Target, the TF-B3 domain-containing protein of Triticum aestivum: MASLEGFEFFEIVIKKSCSRQRLPDKFAKMLAGREPQKVKLREAGSRSRRLWDVSMVFDGEGHMYLGPGWEHFARAHDLKLGHFLVFRYDCDAMFTVKMFDNTMCCMYY

Starting binder: DQVEILMRKLGMSKKEAEEEVKYQKENAEELAKFKKSIKDKKSLKKQQKKLDRLAKQYAKSPKSQGYVAPTMRIALSALKKLQ

Folding the sequences together gives this model.
Amino acid sequence: MASLEGFEFFEIVIKKSCSRQRLPDKFAKMLAGREPQKVKLREAGSRSRRLWDVSMVFDGEGHMYLGPGWEHFARAHDLKLGHFLVFRYDCDAMFTVKMFDNTMCCMYY
Amino acid sequence: DQVEILMRKLGMSKKEAEEEVKYQKENAEELAKFKKSIKDKKSLKKQQKKLDRLAKQYAKSPKSQGYVAPTMRIALSALKKLQ
Repeated sequence: MASLEGFEFFEIVIKKSCSRQRLPDKFAKMLAGREPQKVKLREAGSRSRRLWDVSMVFDGEGHMYLGPGWEHFARAHDLKLGHFLVFRYDCDAMFTVKMFDNTMCCMYY
Repeated sequence: DQVEILMRKLGMSKKEAEEEVKYQKENAEELAKFKKSIKDKKSLKKQQKKLDRLAKQYAKSPKSQGYVAPTMRIALSALKKLQ
């Protein structure tokens, strides 16, 4: 079976991303039956070992989001509309997040 | 065809690929509408150039399961149509 370990996906920060971050339906389907209630986020390349606890939730249409806790991560990293994100999922319910702002540089914390 | 690329290269069903293309287009449209509403066409062009560079970088790393670059290309195409 193909592993979800190291699966990466791309997101554009939009207005809704201030409060919750939608995850691609393809990722949600690959995770089906193995959905953790909470995940941890970390910044790619960061020397800090800070982890951010974020809950995974679904809406009434079955779309998957990073919900409670995401706003704190987004605010701490000053995520703005138009930033690009690349998530990598690791099998311990961990997301490693690369953030690309308007300067075209990967942001680290 | 973007749907065909997702089906062939990533093993997505037709319905899955159509939903992914729609999702990427909708997000790109929100970005483009915002940049246009603040009359910042230079910023939109910079975002297009940045996304193009990133897509090329991720295309060189197919070991990441190949999902990132095709979806970035879909978003880039949508951004270009809306300028």

Nothing here is measured at the bench: all structures and effects on binding are a model's predictions.

## Step 1: Ala28Ser and Tyr58His

Ala28Ser with Tyr58His is predicted to bind far more weakly than the starting design. Binder Ala28, in helix 2, grazes target Ile12, while binder Tyr58, in helix 3, rests against target Val86. The variant has no reliable placement on the target. Both replacements are more polar and may suit these greasy neighbours less well, but their effects cannot be separated.

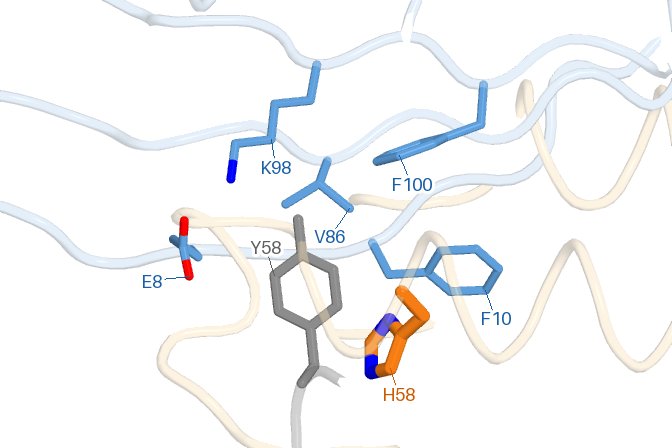
Tyr58His laid onto the earlier pose, with the old side chain gray, the new one orange, and target residues including Val86, Lys98 and Phe100 blue. In every panel, a dashed line is a polar contact in that particular model; the text goes by what most predictions agree on, which may be fewer bonds.

## Step 2: Ser64Arg and Met72Leu

Together, Ser64Arg and Met72Leu are expected to give a much weaker binder. In the starting design, loop residue Ser64 lies against target Glu8, and Met72 of helix 4 meets target Phe10. Arginine could in principle pair with the glutamate, yet no convincing complex forms in the model. The loop may lack room, or branched leucine may fit the ring less well than flexible methionine.

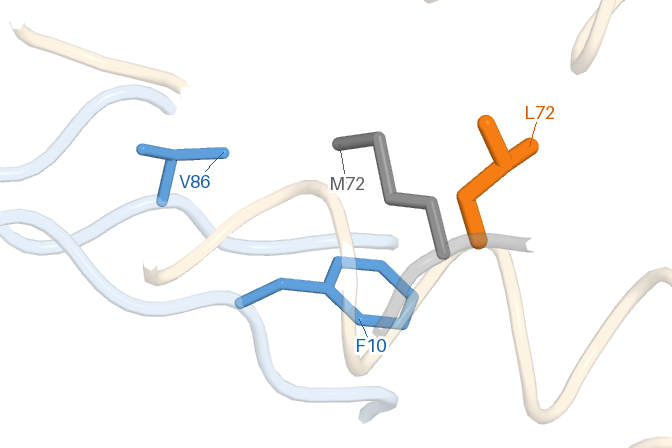
Met72Leu laid onto the earlier pose, with target Phe10 and Val86.

## Step 3: Lys49Trp and Thr71Tyr

The pair Lys49Trp and Thr71Tyr is predicted to weaken binding. Binder position 49 makes no lasting contact with either side chain. Binder Thr71 only brushes target Phe10, whereas tyrosine presses on both Phe10 and Pro24. That extra packing may be offset by binder Glu20 coming near the similarly charged target Asp25, or by an exposed tryptophan.

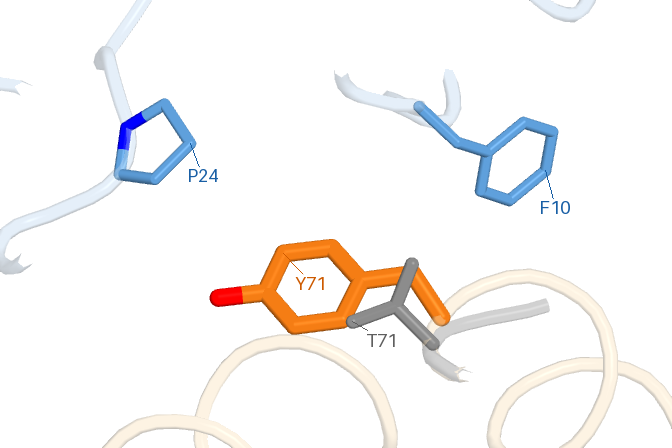
Thr71Tyr with target Phe10 and Pro24.

## Step 4: Glu16His and Asn27Gly

Glu16His and Asn27Gly are predicted to destabilize the complex severely. Both sit in binder helix 2, where Glu16 forms a salt bridge with target Lys29 and Asn27 leans on target Ile14. The variant's position is too uncertain to read contacts from. Histidine gives up the negative charge, and glycine removes a side chain and tends to loosen helices, so either could be responsible.

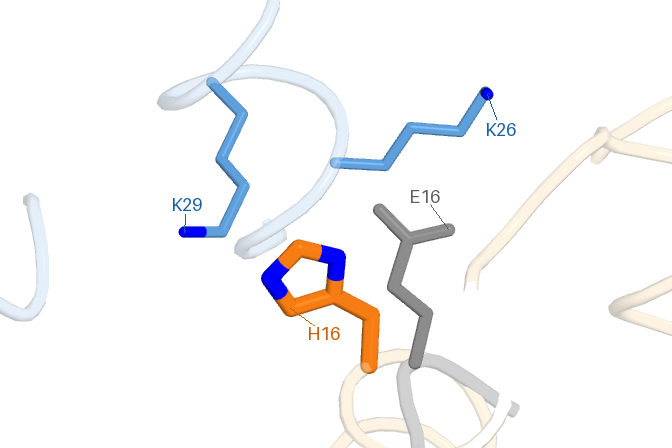
Glu16His with target Lys26 and Lys29.

## Step 5: Leu54Ile and Tyr58Phe

With Leu54Ile and Tyr58Phe, the design is far inferior by the score. In helix 3 of the starting binder, Leu54 fits against target Phe84 and Phe100, and Tyr58 against target Val86. These modest chemical changes leave no dependable binding mode. Isoleucine branches closer to the backbone and phenylalanine lacks the hydroxyl, suggesting that exact shape or polarity matters here. The starting design remains the best so far.

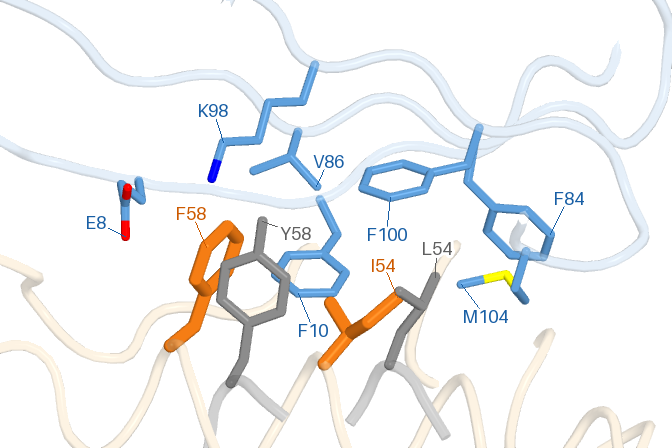
Tyr58Phe and Leu54Ile, with target residues including Phe84, Val86, Lys98 and Phe100.

## Step 6: Phe34Tyr and Ala75Tyr

Phe34Tyr and Ala75Tyr are predicted to strengthen binding. In binder helix 2, Tyr34 keeps the phenylalanine's contact with target Leu81 and adds target Lys15. In helix 4, Ala75 touches target Phe10, while the larger tyrosine also reaches Ile12. Binder Tyr58 gains a hydrogen bond to target Lys98 as well. Wider coverage of the surface plausibly explains the gain, though neither mutation is tested alone. Both are carried forward in the new best design so far.

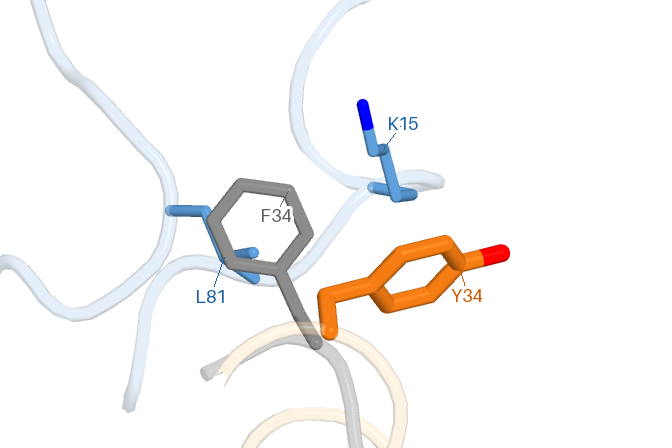
Phe34Tyr with target Lys15 and Leu81.

## Step 7: Met12Glu and Met72Trp

Adding Met12Glu and Met72Trp is expected to make a far weaker binder than the best design so far. Binder Met12, in a loop, lies along target Lys26, and binder Met72 sits on target Phe10. Although glutamate might attract the lysine, the model cannot place the variant with confidence. Both leucine and tryptophan at position 72 accompany large losses, hinting that methionine's slender chain suits this spot.

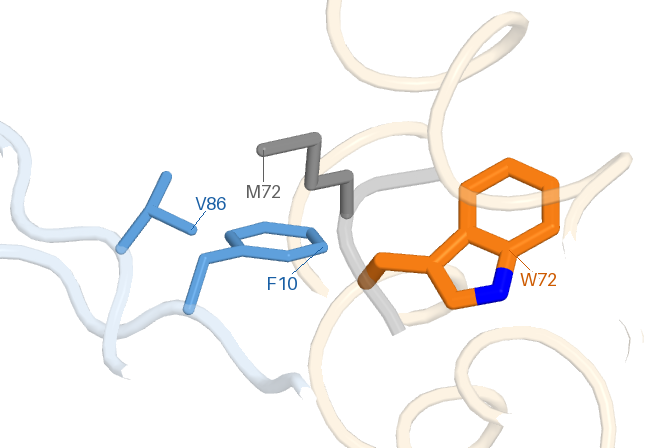
Met72Trp with target Phe10 and Val86.

## Step 8: Ser64Phe and Thr71Trp

The variant carrying Ser64Phe and Thr71Trp is predicted to bind much more weakly. Binder Ser64 adjoins target Glu8, and binder Thr71 skims target Phe10. With large rings at both positions, no trustworthy arrangement emerges. Crowding is a reasonable guess, since either ring could disturb how helix 4 and its preceding loop sit on the target.

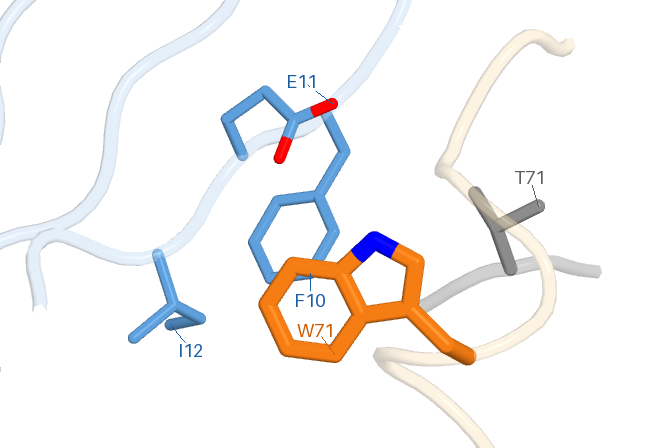
Thr71Trp laid onto the earlier pose, with target Phe10, Glu11 and Ile12.

## Step 9: Glu30Trp and Ser64Arg

Combining Glu30Trp with Ser64Arg is predicted to weaken binding greatly. Binder Glu30, in helix 2, rests on target Ile14, and binder Ser64 on target Glu8. The new contacts are unknown because the variant's placement is unreliable. Every bulky replacement of Ser64 so far comes with a large loss, suggesting a preference for a small residue, although each has a partner mutation.

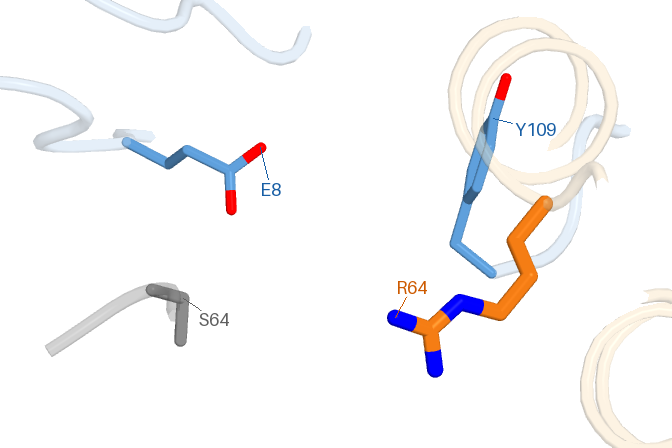
Ser64Arg laid onto the earlier pose, with target Glu8 and Tyr109.

## Step 10: Asn27Asp and Lys35Ile

Asn27Asp plus Lys35Ile is inferior by the score. Binder Asn27 lightly touches target Glu11 and Ile14; aspartate settles against Ile14 and forms a salt bridge with target Lys16. In the loop after helix 2, isoleucine loses the contact of binder Lys35 with target Leu81.

The binder also shifts. Its Gln65 gains a backbone hydrogen bond with target Glu8, and its Glu19 moves clear of target Asp25. However, binder Tyr34 leaves target Lys15, and binder Tyr58 loses its bond to target Lys98. The losses apparently outweigh the gains.

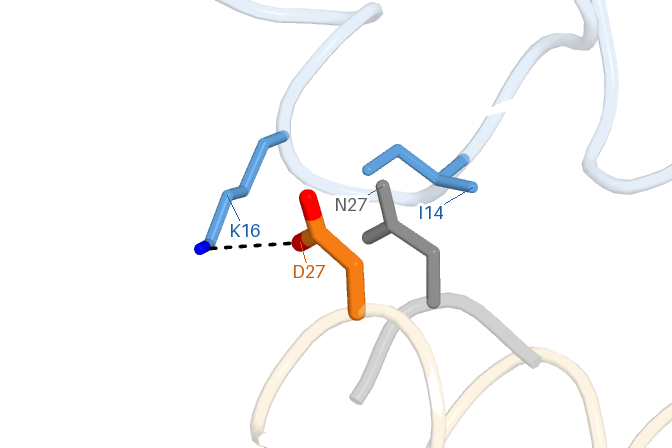
Asn27Asp with target Ile14 and Lys16, the old binder laid onto the new pose.

## Step 11: Tyr67Phe and Pro70Ile

Tyr67Phe and Pro70Ile, both in binder helix 4, are predicted to stabilize the complex. Phenylalanine keeps the tyrosine's contacts with target Phe7, Phe9, Pro24 and Lys26, and neither residue at position 70 steadily touches the target. Binder Tyr58 even loses its hydrogen bond to target Lys98, so the contacts do not explain the gain. Replacing proline may steady the helix, or the less polar ring may suit its neighbours. Both mutations join the best design so far.

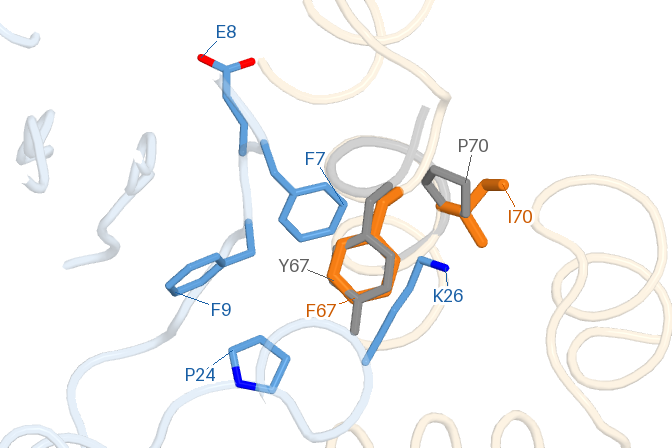
Tyr67Phe and Pro70Ile, with target residues including Phe7, Phe9, Pro24 and Lys26.

## Step 12: Gln47Arg and Gln48Ile

Gln47Arg and Gln48Ile, in binder helix 3, are expected to yield a weaker binder. Gln47 hydrogen-bonds to the backbone of target Gly82 and nestles against Gly82 and Phe84; arginine contacts target Asn102 instead. Position 48 has no persistent target contact before or after. Binder Leu31 also loses target Gly82, and binder Lys35 loses target Leu81, so this whole patch seems to loosen.

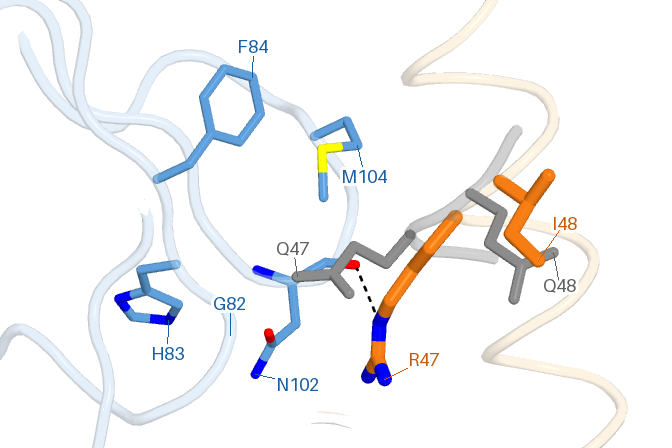
Gln47Arg and Gln48Ile, with target residues including Gly82, Phe84 and Asn102.

## Step 13: Met12Leu and Glu16Arg

Met12Leu with Glu16Arg is predicted to destabilize the complex substantially. Binder Met12 now only grazes target Lys26, and leucine makes fuller contact. Binder Leu10 also engages Lys26, and binder Ser64 meets target Glu8. But Arg16 turns the salt bridge with target Lys29 into a meeting of positive charges, while binder Tyr23 and Lys35 lose their packing on target Glu11 and Leu81, respectively. Charge reversal is the likeliest cause, consistent with the loss seen with histidine at position 16.

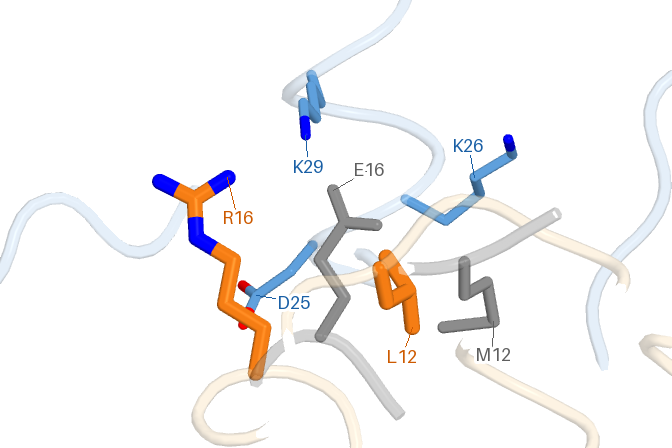
Glu16Arg and Met12Leu, with target Asp25, Lys26 and Lys29.

## Step 14: Lys46Arg and Gln47Ile

The design bearing Lys46Arg and Gln47Ile is far inferior by the score. Binder Lys46 has only slight contact with target Asn102, while binder Gln47 bonds to the backbone of target Gly82. The model finds no settled position for the variant. Isoleucine's side chain cannot make that hydrogen bond, and arginine does not retain it in step 12, suggesting that glutamine's length and amide both matter.

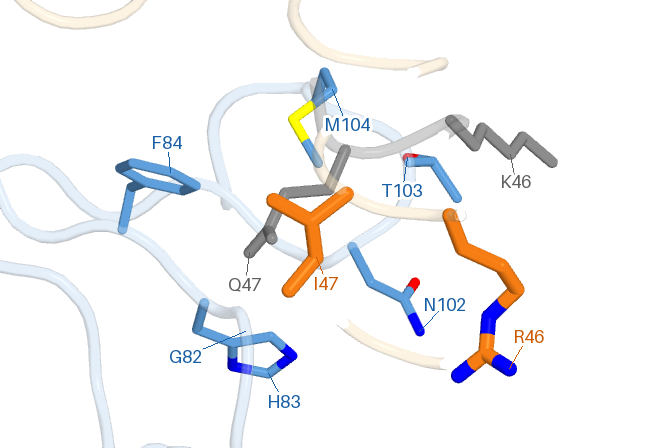
Gln47Ile and Lys46Arg, with target residues including Gly82, Phe84 and Asn102.

## Step 15: Leu10Thr and Phe67Tyr

Leu10Thr and Phe67Tyr leave predicted binding about the same. In binder helix 1, threonine skims target Lys26 just as leucine does. The restored Tyr67 keeps target Phe7, Phe9 and Lys26 but loses Pro24. Either ring seems acceptable, which hints that Pro70Ile matters more in step 11, though the accompanying Leu10Thr leaves this uncertain. Neither mutation is kept.

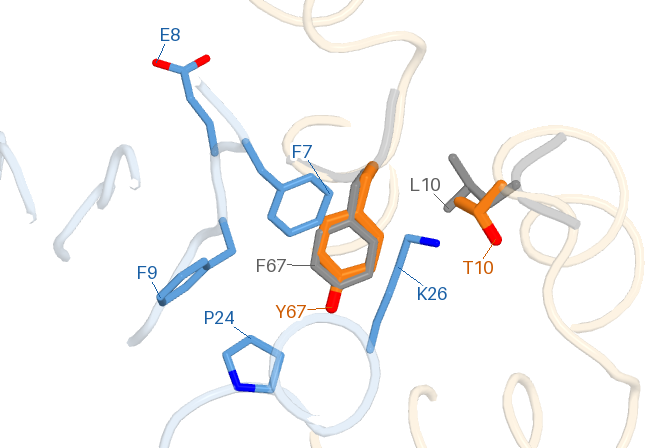
Phe67Tyr and Leu10Thr, with target residues including Phe7, Phe9, Pro24 and Lys26.

## Step 16: Tyr34Leu and Thr71Phe

With Tyr34Leu and Thr71Phe, the binder is predicted to bind far more weakly. Binder Tyr34 spans target Lys15 and Leu81, and binder Thr71 sits at the edge of target Phe10. No credible pose results. Leucine may be too short to cover both neighbours, and all three aromatic residues tried at position 71 appear in poorer designs, so crowding there is also plausible.

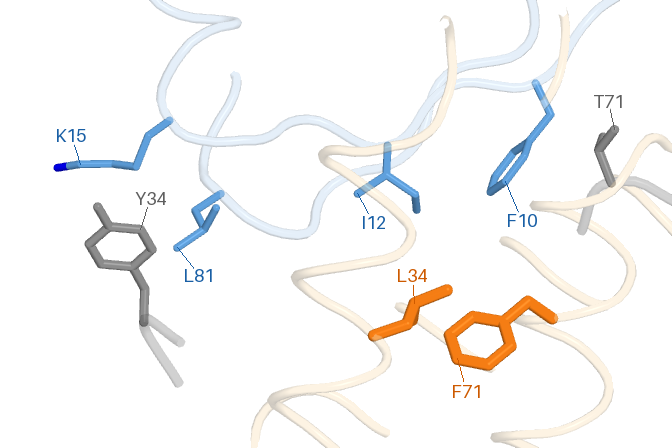
Tyr34Leu and Thr71Phe laid onto the earlier pose, with target Phe10, Ile12, Lys15 and Leu81.

## The resulting design

The overall best is the design from step 11, carrying Phe34Tyr, Tyr67Phe, Pro70Ile and Ala75Tyr. It is predicted to bind far more tightly than the start, with a confidently modelled interface.

Final binder: DQVEILMRKLGMSKKEAEEEVKYQKENAEELAKYKKSIKDKKSLKKQQKKLDRLAKQYAKSPKSQGFVAITMRIYLSALKKLQ

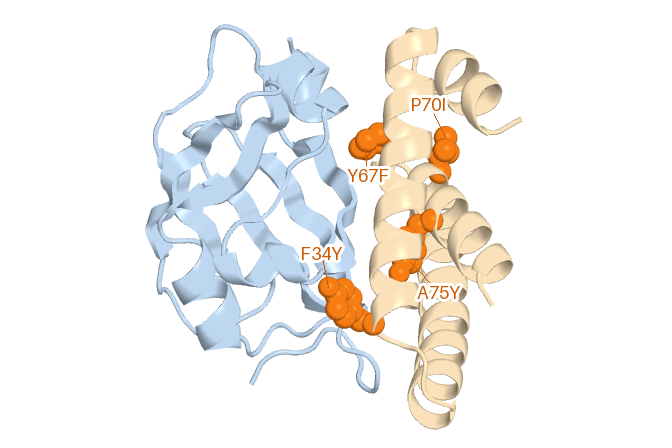
The whole final complex, with the target pale blue, the binder pale orange, and side chains that differ from the start as orange spheres.

## What this target wants

The predictions favor close hydrophobic packing on the target's strands. Binder Leu51, Leu54 and Tyr58 cover target Phe10, Phe84, Phe100 and Val86. Binder Val68, Met72 and Tyr75 cover target Phe9, Val86, Phe10 and Ile12, and either phenylalanine or tyrosine at binder position 67 meets target Phe7 and Phe9. Binder Leu31, Tyr34 and Lys35 gather around target Leu81. Tyrosines at 34 and 75 extend this coverage, and isoleucine may suit helix 4 better than proline at 70.

Around that core, the modelled interface favors matched polar groups: binder Glu16 opposite target Lys29, binder Tyr23 bonded to target Glu11, binder Gln47 bonded to the backbone of target Gly82, and binder Lys50 paired with target Asp101.

Because the mutations come in pairs, individual preferences remain inferences. The predictions argue against a positive charge at binder position 16, bulky residues at 64, aromatic rings at 71, and replacing Gln47, Tyr58 or Met72. They favor added contacts that leave the existing ones in place.